Mutations in a nanobody against a bacterial DUF192 domain-containing protein

The target is a DUF192 domain-containing protein from bacteria.

Target sequence: MSRPARWILVLSMLACGRSPPPEPRLANGEKIWISAGGVSLRVEVASTPESRSRGLMLREDLEWNEGILFVFDREGIYGFWMKDTFLPLSIAFVDSRRTIVAIEDMAPLDESIHLPPRPVLYALEVHRDWFRTHGVRVGDRLEFLGSPPPQEPGGALRDESSAPREQP

Starting nanobody, numbered sequentially from its first residue: QVQLVESGGGLVQAGGSLRLSCAASGSTGIFYKSGWYRQAPGKQRELVATISSGGITDYADSVKGRFTISRDNAKNTVYLQMNSLKPEDTAVYYCRHDEVSGRLIQVYWGQGTQVTVSS

Structure prediction before any mutation:
């Protein structure tokens, strides 16, 4: 008597349906992996008044695929400026649903005030060109991945070597 | 945390004067910019005057020459001297302080104080 193969398909479907791992704790000072619009980066969490106030001030280097995630205690209108900040940065303002609501470029040392267009719970700062280079736009979402870095296709930057070669 | 308390409002006859005060408590930073806004019934809130930490002032056209904004940094207090008051100055007046802390600017609003100018 032949056994139906339906059990094999059911087991394969169950294995593919695993829930994602629990979200990481956003503890101040930890470096965690997140994604923005599906693009992974490693961020330092700034969740205390002192760490948020400091941000990337006086920092002279930042790896391309690194940033800082500001975590506020409540949604609000939080302004940012570049006083004492030497790195050319872009900021994404992010609401409580983890949706990017605005992206702005910020020139080194520029004291212009950057305000979100509506209340936010997070802000993500990265190198000036990072969002544009990776195609991350307003409306894209953040995901908080976990303490162990996930294995990302294409590495820290977009990897053009993984693209199909142009020949038959 | 930071609380703003306005005072000095009230009822005054046209041509009279009032002085508004806004005292801030609980501040952990420097007030970069302070100002007064007003909202008349059925209207949107509008800017009246601002003053920077360095003393640079700006005024709405409707109040230039009549109102003077000033600040006392030692008391964390901003003032609005209102002279030659008109019935159209009737509004709730709100104090605003912008506090700087490193990379961040936080905006605080007062609860408002009523100014009523009778004709």
């Amino acid at each position: 008597m032949s056994r139906p193969a339906r059990w094999i398909l059911v087991l394969s479907m169950l294995a593919c349906g695993r829930s994602p791992p629990p979200e990481p704790r956003l503890a101040n000072g930890e470096k965690i992996w997140i994604s923005a619009g599906g693009v992974s980066l490693r961020v330092e969490v700034a969740s205390t008044p002192e760490s948020r106030s400091r941000g990337l001030m006086l920092r002279e280097d930042l790896e391309w695929n690194e940033g800082i995630l500001f975590v506020f205690d409540r949604e609000g209108i939080y302004g940012f400026w570049m006083k004492d900040t030497f790195l050319p940065l872009s900021i994404a303002f992010v609401d409580s649903r983890r949706t990017i609501v605005a992206i702005e470029d910020m020139a080194p040392l520029d004291e212009s005030i950057h305000l979100p267009p509506r209340p936010v719970l997070y802000a993500l700062e990265v190198h000036r060109d990072w969002f544009r280079t990776h195609g991350v736009r307003v409306g894209d979402r953040l995901e908080f991945l976990g303490s162990p870095p996930p294995q990302e296709p294409g590495g820290a930057l977009r990897d053009e070597s993984s693209a199909p070669r142009e020949q038959p | 945390q930071v609380q703003l308390v306005e005072s000095g409002g009230g009822l005054v006859q046209a041509g009279g004067s009032l002085r508004l005060s806004c005292a801030a408590s609980g501040s952990t930073g420097i007030f970069y910019k302070s100002g007064w806004y007003r909202q008349a019934p059925g209207k949107q809130r509008e800017l009246v005057a601002t003053i920077s930490s360095g003393g640079i002032t700006d005024y709405a056209d409707s109040v230039k020459g009549r109102f003077t904004i000033s600040r006392d940094n030692a008391k964390n207090t901003v003032y609005l001297q209102m002279n030659s008051l008109k019935p159209e100055d009737t509004a709730v007046y709100y104090c605003r302080h912008d506090e700087v802390s490193g990379r961040l600017i936080q905006v605080y609003w007062g609860q408002g104080t009523q100014v009523t100018v009778s004709s």

Every structure and binding outcome described here was computed by a structure prediction model; none was measured in the laboratory.

Trial 1. With I105K, this binder was predicted to grip the target worse, so the starting design stayed the running best. I105 sits in CDR3, where its backbone paired with the backbone of the target's G79 and its side chain packed against G79, F80, W81 and I113. K105 kept the backbone pairing and the contacts with W81 and I113, but lost those with G79 and F80. The likely reason is that a charged lysine suits this greasy surface less well than isoleucine.

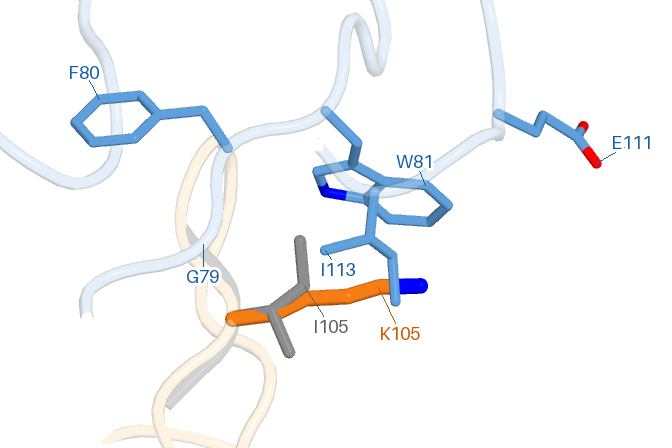
Close-up of I105K, with the old side chain in gray, the new one in orange and the target's G79, F80, W81, E111 and I113 in blue. The close-ups each come from a single predicted structure, whose polar contacts are dashed; the discussion ignores those that don't recur across predictions.

Trial 2. R103Y within the binding region of the binder was predicted to disfavor binding to the target strongly, and the starting design remained the running best. R103, also in CDR3, had many contacts: backbone pairing with the target's S53 and W81, packing on S53, M57 and T85, side-chain hydrogen bonds to T85 and the backbone of W81, and a salt bridge with E125. The model could not place Y103 reliably, so its new contacts cannot be read. Perhaps the bulky, flat aromatic ring fitted poorly where the slimmer arginine chain had been.

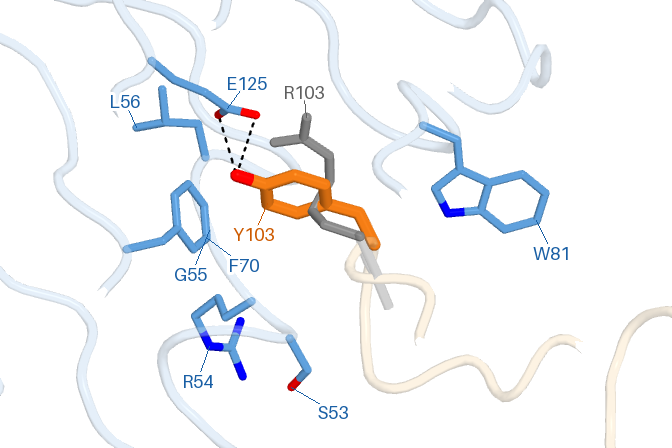
Close-up of R103Y with the target's S53, R54, G55, L56, F70, W81 and E125.

Trial 3. Our calculations indicated that R103A disfavored complex formation with the target, though by less than R103Y had. The running best was unchanged. The same arginine contacts were at stake, from S53, M57 and T85 across to E125, and again the model gave no dependable position for the new residue. Alanine is probably too small to fill the space that arginine occupied against the target.

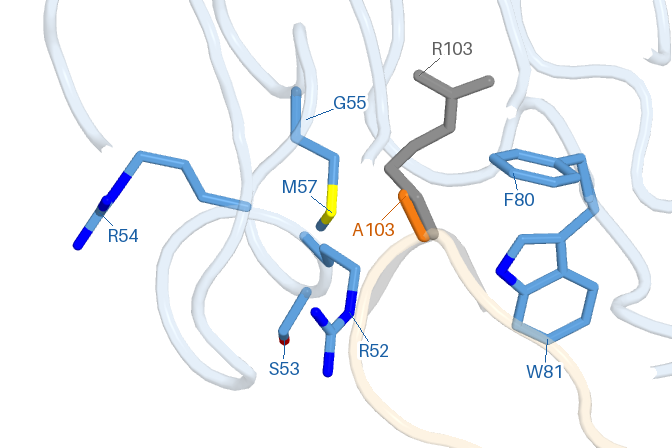
Close-up of R103A with the target's R52, S53, R54, G55, M57, F80 and W81.

Trial 4. The effect of L104G on binding was predicted to be severely detrimental, and the starting design was kept. L104, the next residue along CDR3, had packed on the target's R52, F72 and F80. Glycine has no side chain to offer those two phenylalanines, which probably explains much of the loss. The predicted position of G104 was itself too uncertain to interpret.

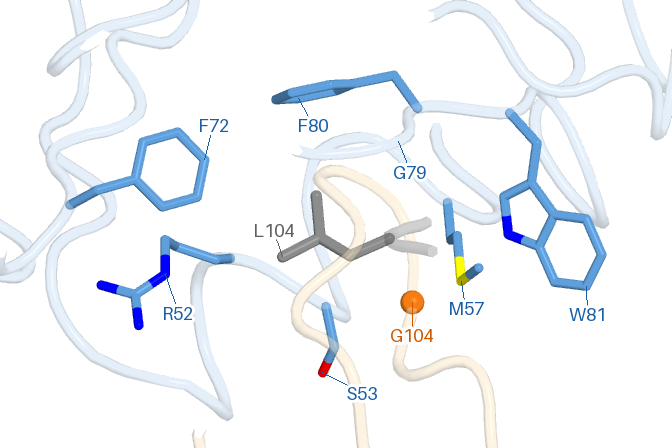
Close-up of L104G with the target's R52, S53, M57, F72, G79, F80 and W81.

Trial 5. The predicted interface for R103V against the target was likely equal to that of the running best, which therefore stayed in place. V103 gave up arginine's salt bridge with E125 and its side-chain hydrogen bonds to T85 and the W81 backbone. It kept the backbone pairing with S53 and W81, and packed on R54, M57 and F70. Greasy contact probably made up for the lost charge and polarity, so the salt bridge does not look indispensable here.

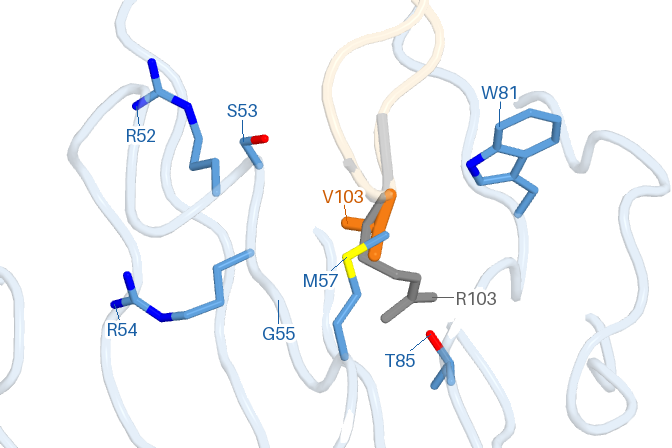
Close-up of R103V with the target's R52, S53, R54, G55, M57, W81 and T85.

Trial 6. Swapped into the running best, the S101N change was not predicted to alter binding to the target noticeably, and it was not carried forward. In CDR3, S101 had reached the target's S53 with two hydrogen bonds, one from its backbone and one from its side chain. N101 kept only the backbone one. Nearby, the binder's G102 lost its own backbone hydrogen bond to S53, while L104 gained packing on that residue. Asparagine is larger but still polar, which may be why the exchange was tolerated.

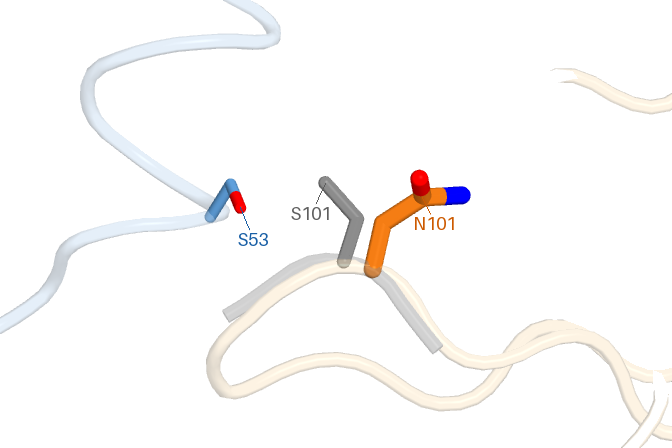
Close-up of S101N with the target's S53.

Trial 7. With G102V, this binder was expected to grip the target far worse, and the starting design remained the running best. G102 lies in the middle of the CDR3 contact region, where its backbone made hydrogen bonds to the target's S53 and W81. No trustworthy position emerged for V102. Glycine is the smallest residue, so the likeliest problem is that valine's added bulk had no room this close to the target.

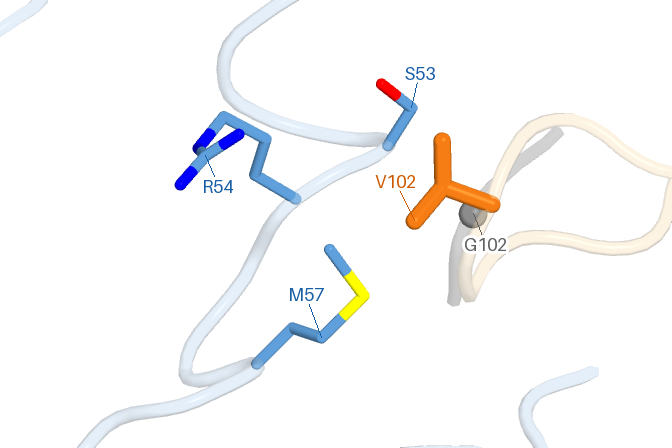
Close-up of G102V with the target's S53, R54 and M57.

Trial 8. R103H + L104K within the binding region of the binder was predicted to disfavor binding to the target strongly, leaving the running best as it was. The pair put at risk both arginine's web of contacts, including the salt bridge with E125, and leucine's packing on R52, F72 and F80. Neither new residue was placed with confidence. Lysine probably suits the two phenylalanines poorly and would also bring positive charge near R52, but the trial cannot separate its effect from that of histidine.

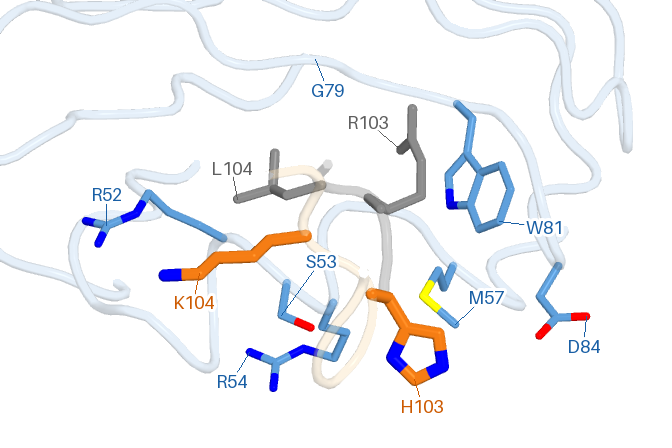
Close-up of R103H + L104K, with the variant laid onto the earlier design's pose, and the target's R52, S53, R54, M57, G79, W81 and D84.

Trial 9. Our calculations indicated that L104D + Q106V strongly disfavored complex formation with the target, and the starting design was retained. L104 had packed on R52, F72 and F80, and Q106, two residues further along CDR3, on Y78. The model was unsure where either replacement would sit. An acidic side chain could in principle attract R52, but it is a poor match for the neighboring phenylalanines, which may have mattered more. How much valine contributed remains unknown.

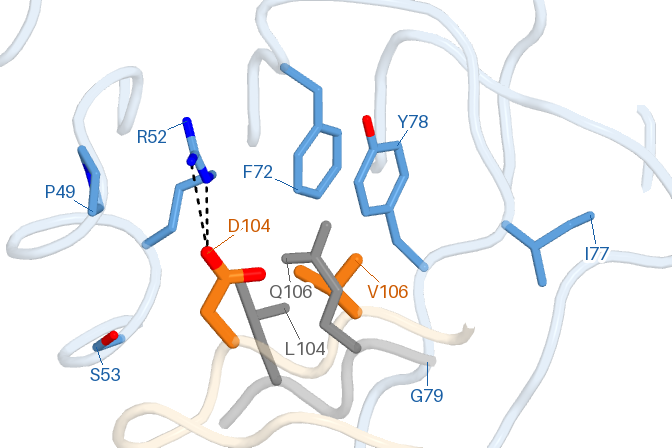
Close-up of L104D + Q106V with the target's P49, R52, S53, F72, I77, Y78 and G79.

Trial 10. The effect of S101G on binding was predicted to be detrimental, so the running best did not change. G101 kept the backbone hydrogen bond to the target's S53 but lost the side-chain one, and the binder's I105 no longer packed on F80. Losing the side-chain bond is not a sufficient explanation, since S101N lost it too without a predicted penalty. Having no side chain at all at this position may be what hurt.

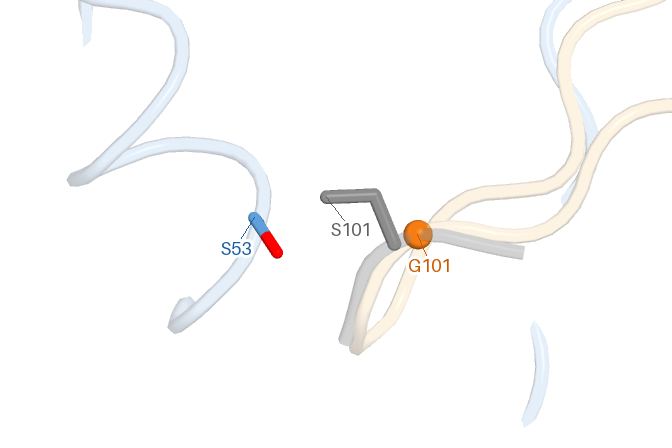
Close-up of S101G with the target's S53.

Trial 11. The predicted interface for V100E + L104V against the target was likely better than that of the running best, so this double mutant replaced the starting design. In CDR3, V100 had packed on W81; E100 did the same and added a salt bridge with the target's K83. V104 kept leucine's contacts with R52, F72 and F80 and also reached Y78. Elsewhere, the binder's Q1 gained a hydrogen bond to R74, while S101 lost its side-chain bond to S53 and I105 its contact with F80. Opposite charges meeting at K83 are a plausible source of the gain, but the two mutations were never tested apart.

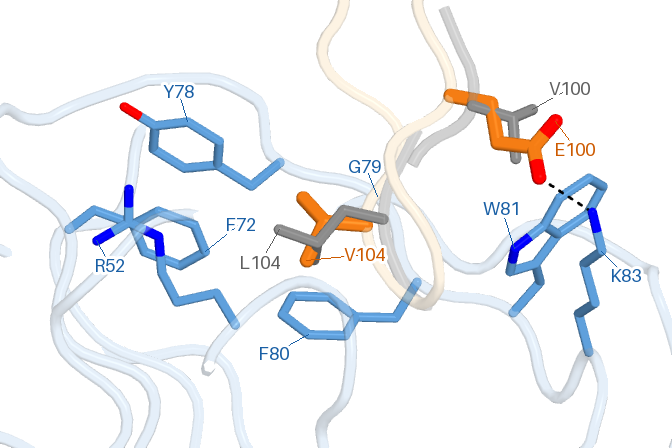
Close-up of V100E + L104V with the target's R52, F72, Y78, G79, F80, W81 and K83.

Trial 12. Swapped into the new running best, the Y32F change was predicted to leave binding to the target about the same, and it was not adopted. Y32 belongs to CDR1 and packed on the target's I113. F32 made only faint contact there. The two side chains differ by a single hydroxyl group, so the aromatic ring they share is probably what counts at this spot.

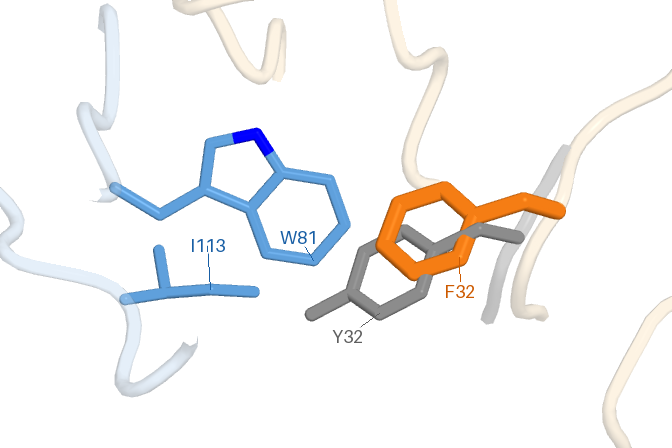
Close-up of Y32F with the target's W81 and I113.

Trial 13. With R96L, this binder was predicted to grip the target far worse, and the double mutant from trial 11 stayed the running best. R96 stands near the start of CDR3 and touched the target only lightly, at L115. The model could not settle on a position for L96. So slight a contact does not explain so large a predicted loss, and its cause remains open.

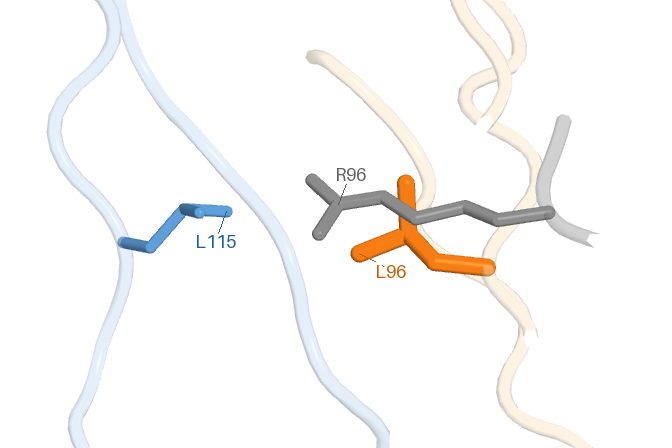
Close-up of R96L with the target's L115.

Trial 14. Q106S within the binding region of the binder was predicted to favor binding to the target, and it was added to the running best. Q106 had packed on the target's Y78, and the shorter S106 did so too. Because the listed contact is the same before and after, it does not account for the gain. At most, it suggests that a small polar side chain is enough beside this tyrosine.

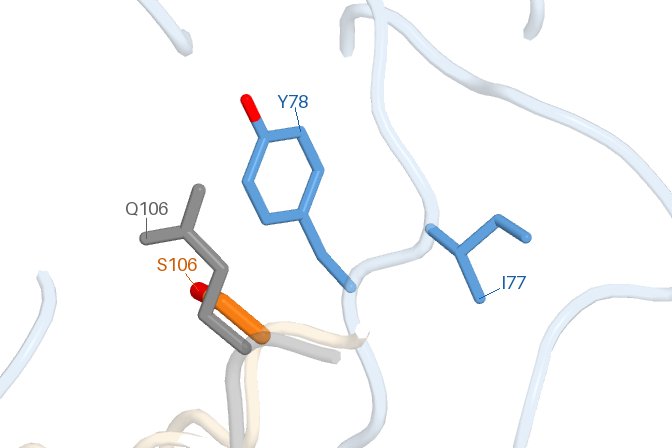
Close-up of Q106S with the target's I77 and Y78.

Trial 15. Our calculations indicated that I30S favored complex formation with the target, and the mutation was carried forward. Residue 30 lies in CDR1, and neither the isoleucine nor the serine made a steady contact with the target. The change replaces a greasy side chain with a small polar one, but nothing at the interface shows why that should help.

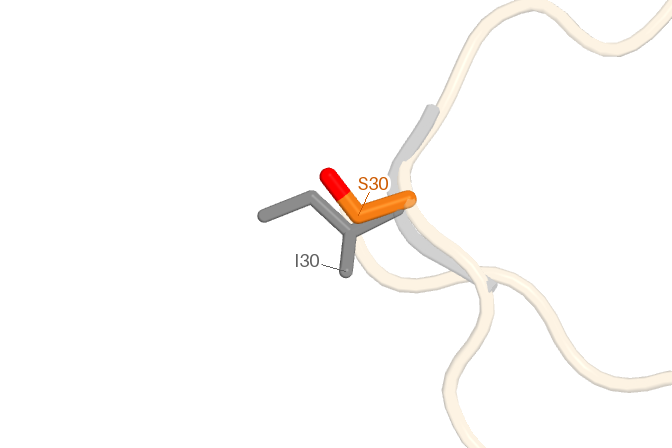
Close-up of I30S, where no target residue is close enough to be drawn.

The best design overall was the one from trial 15, which combines I30S, V100E, L104V and Q106S. It was predicted to bind far better than the starting nanobody.

Final sequence: QVQLVESGGGLVQAGGSLRLSCAASGSTGSFYKSGWYRQAPGKQRELVATISSGGITDYADSVKGRFTISRDNAKNTVYLQMNSLKPEDTAVYYCRHDEESGRVISVYWGQGTQVTVSS

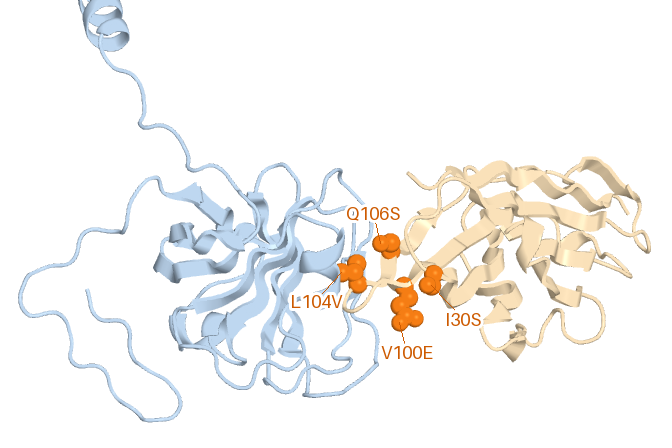
The whole final complex, with the target in pale blue, the binder in pale orange and the side chains that differ from the start as orange spheres.

What this target wants from a binder, as far as the predictions show, is a CDR3 that lies along S53 and the stretch from I77 to W81, with support from CDR1 at W81 and I113. In the final model, the backbones of G102, R103, I105 and V107 all hydrogen-bond to the target there.

At position 104 the predictions favor a greasy side chain against F72, Y78 and F80. Valine was part of an improved pair, glycine was heavily penalized, and lysine and aspartate appeared only in failing pairs. Position 105 also seems to want a greasy residue, although lysine was the only alternative tried. Position 103 accepts arginine, with its salt bridge to E125, or valine, which packs instead. Alanine and especially tyrosine are best avoided, and histidine was tested only alongside L104K.

Position 102 should stay glycine, given the large predicted cost of valine. Position 101 favors a polar side chain, serine or asparagine, over glycine. Glutamate at 100 is attractive for its salt bridge with K83, though its benefit was never separated from that of L104V. Serine at 106 was favored beside Y78, and an aromatic ring at 32 suits I113.

Two lessons lie beyond the visible contacts: R96 is best left alone, and serine at position 30 was favored without touching the target.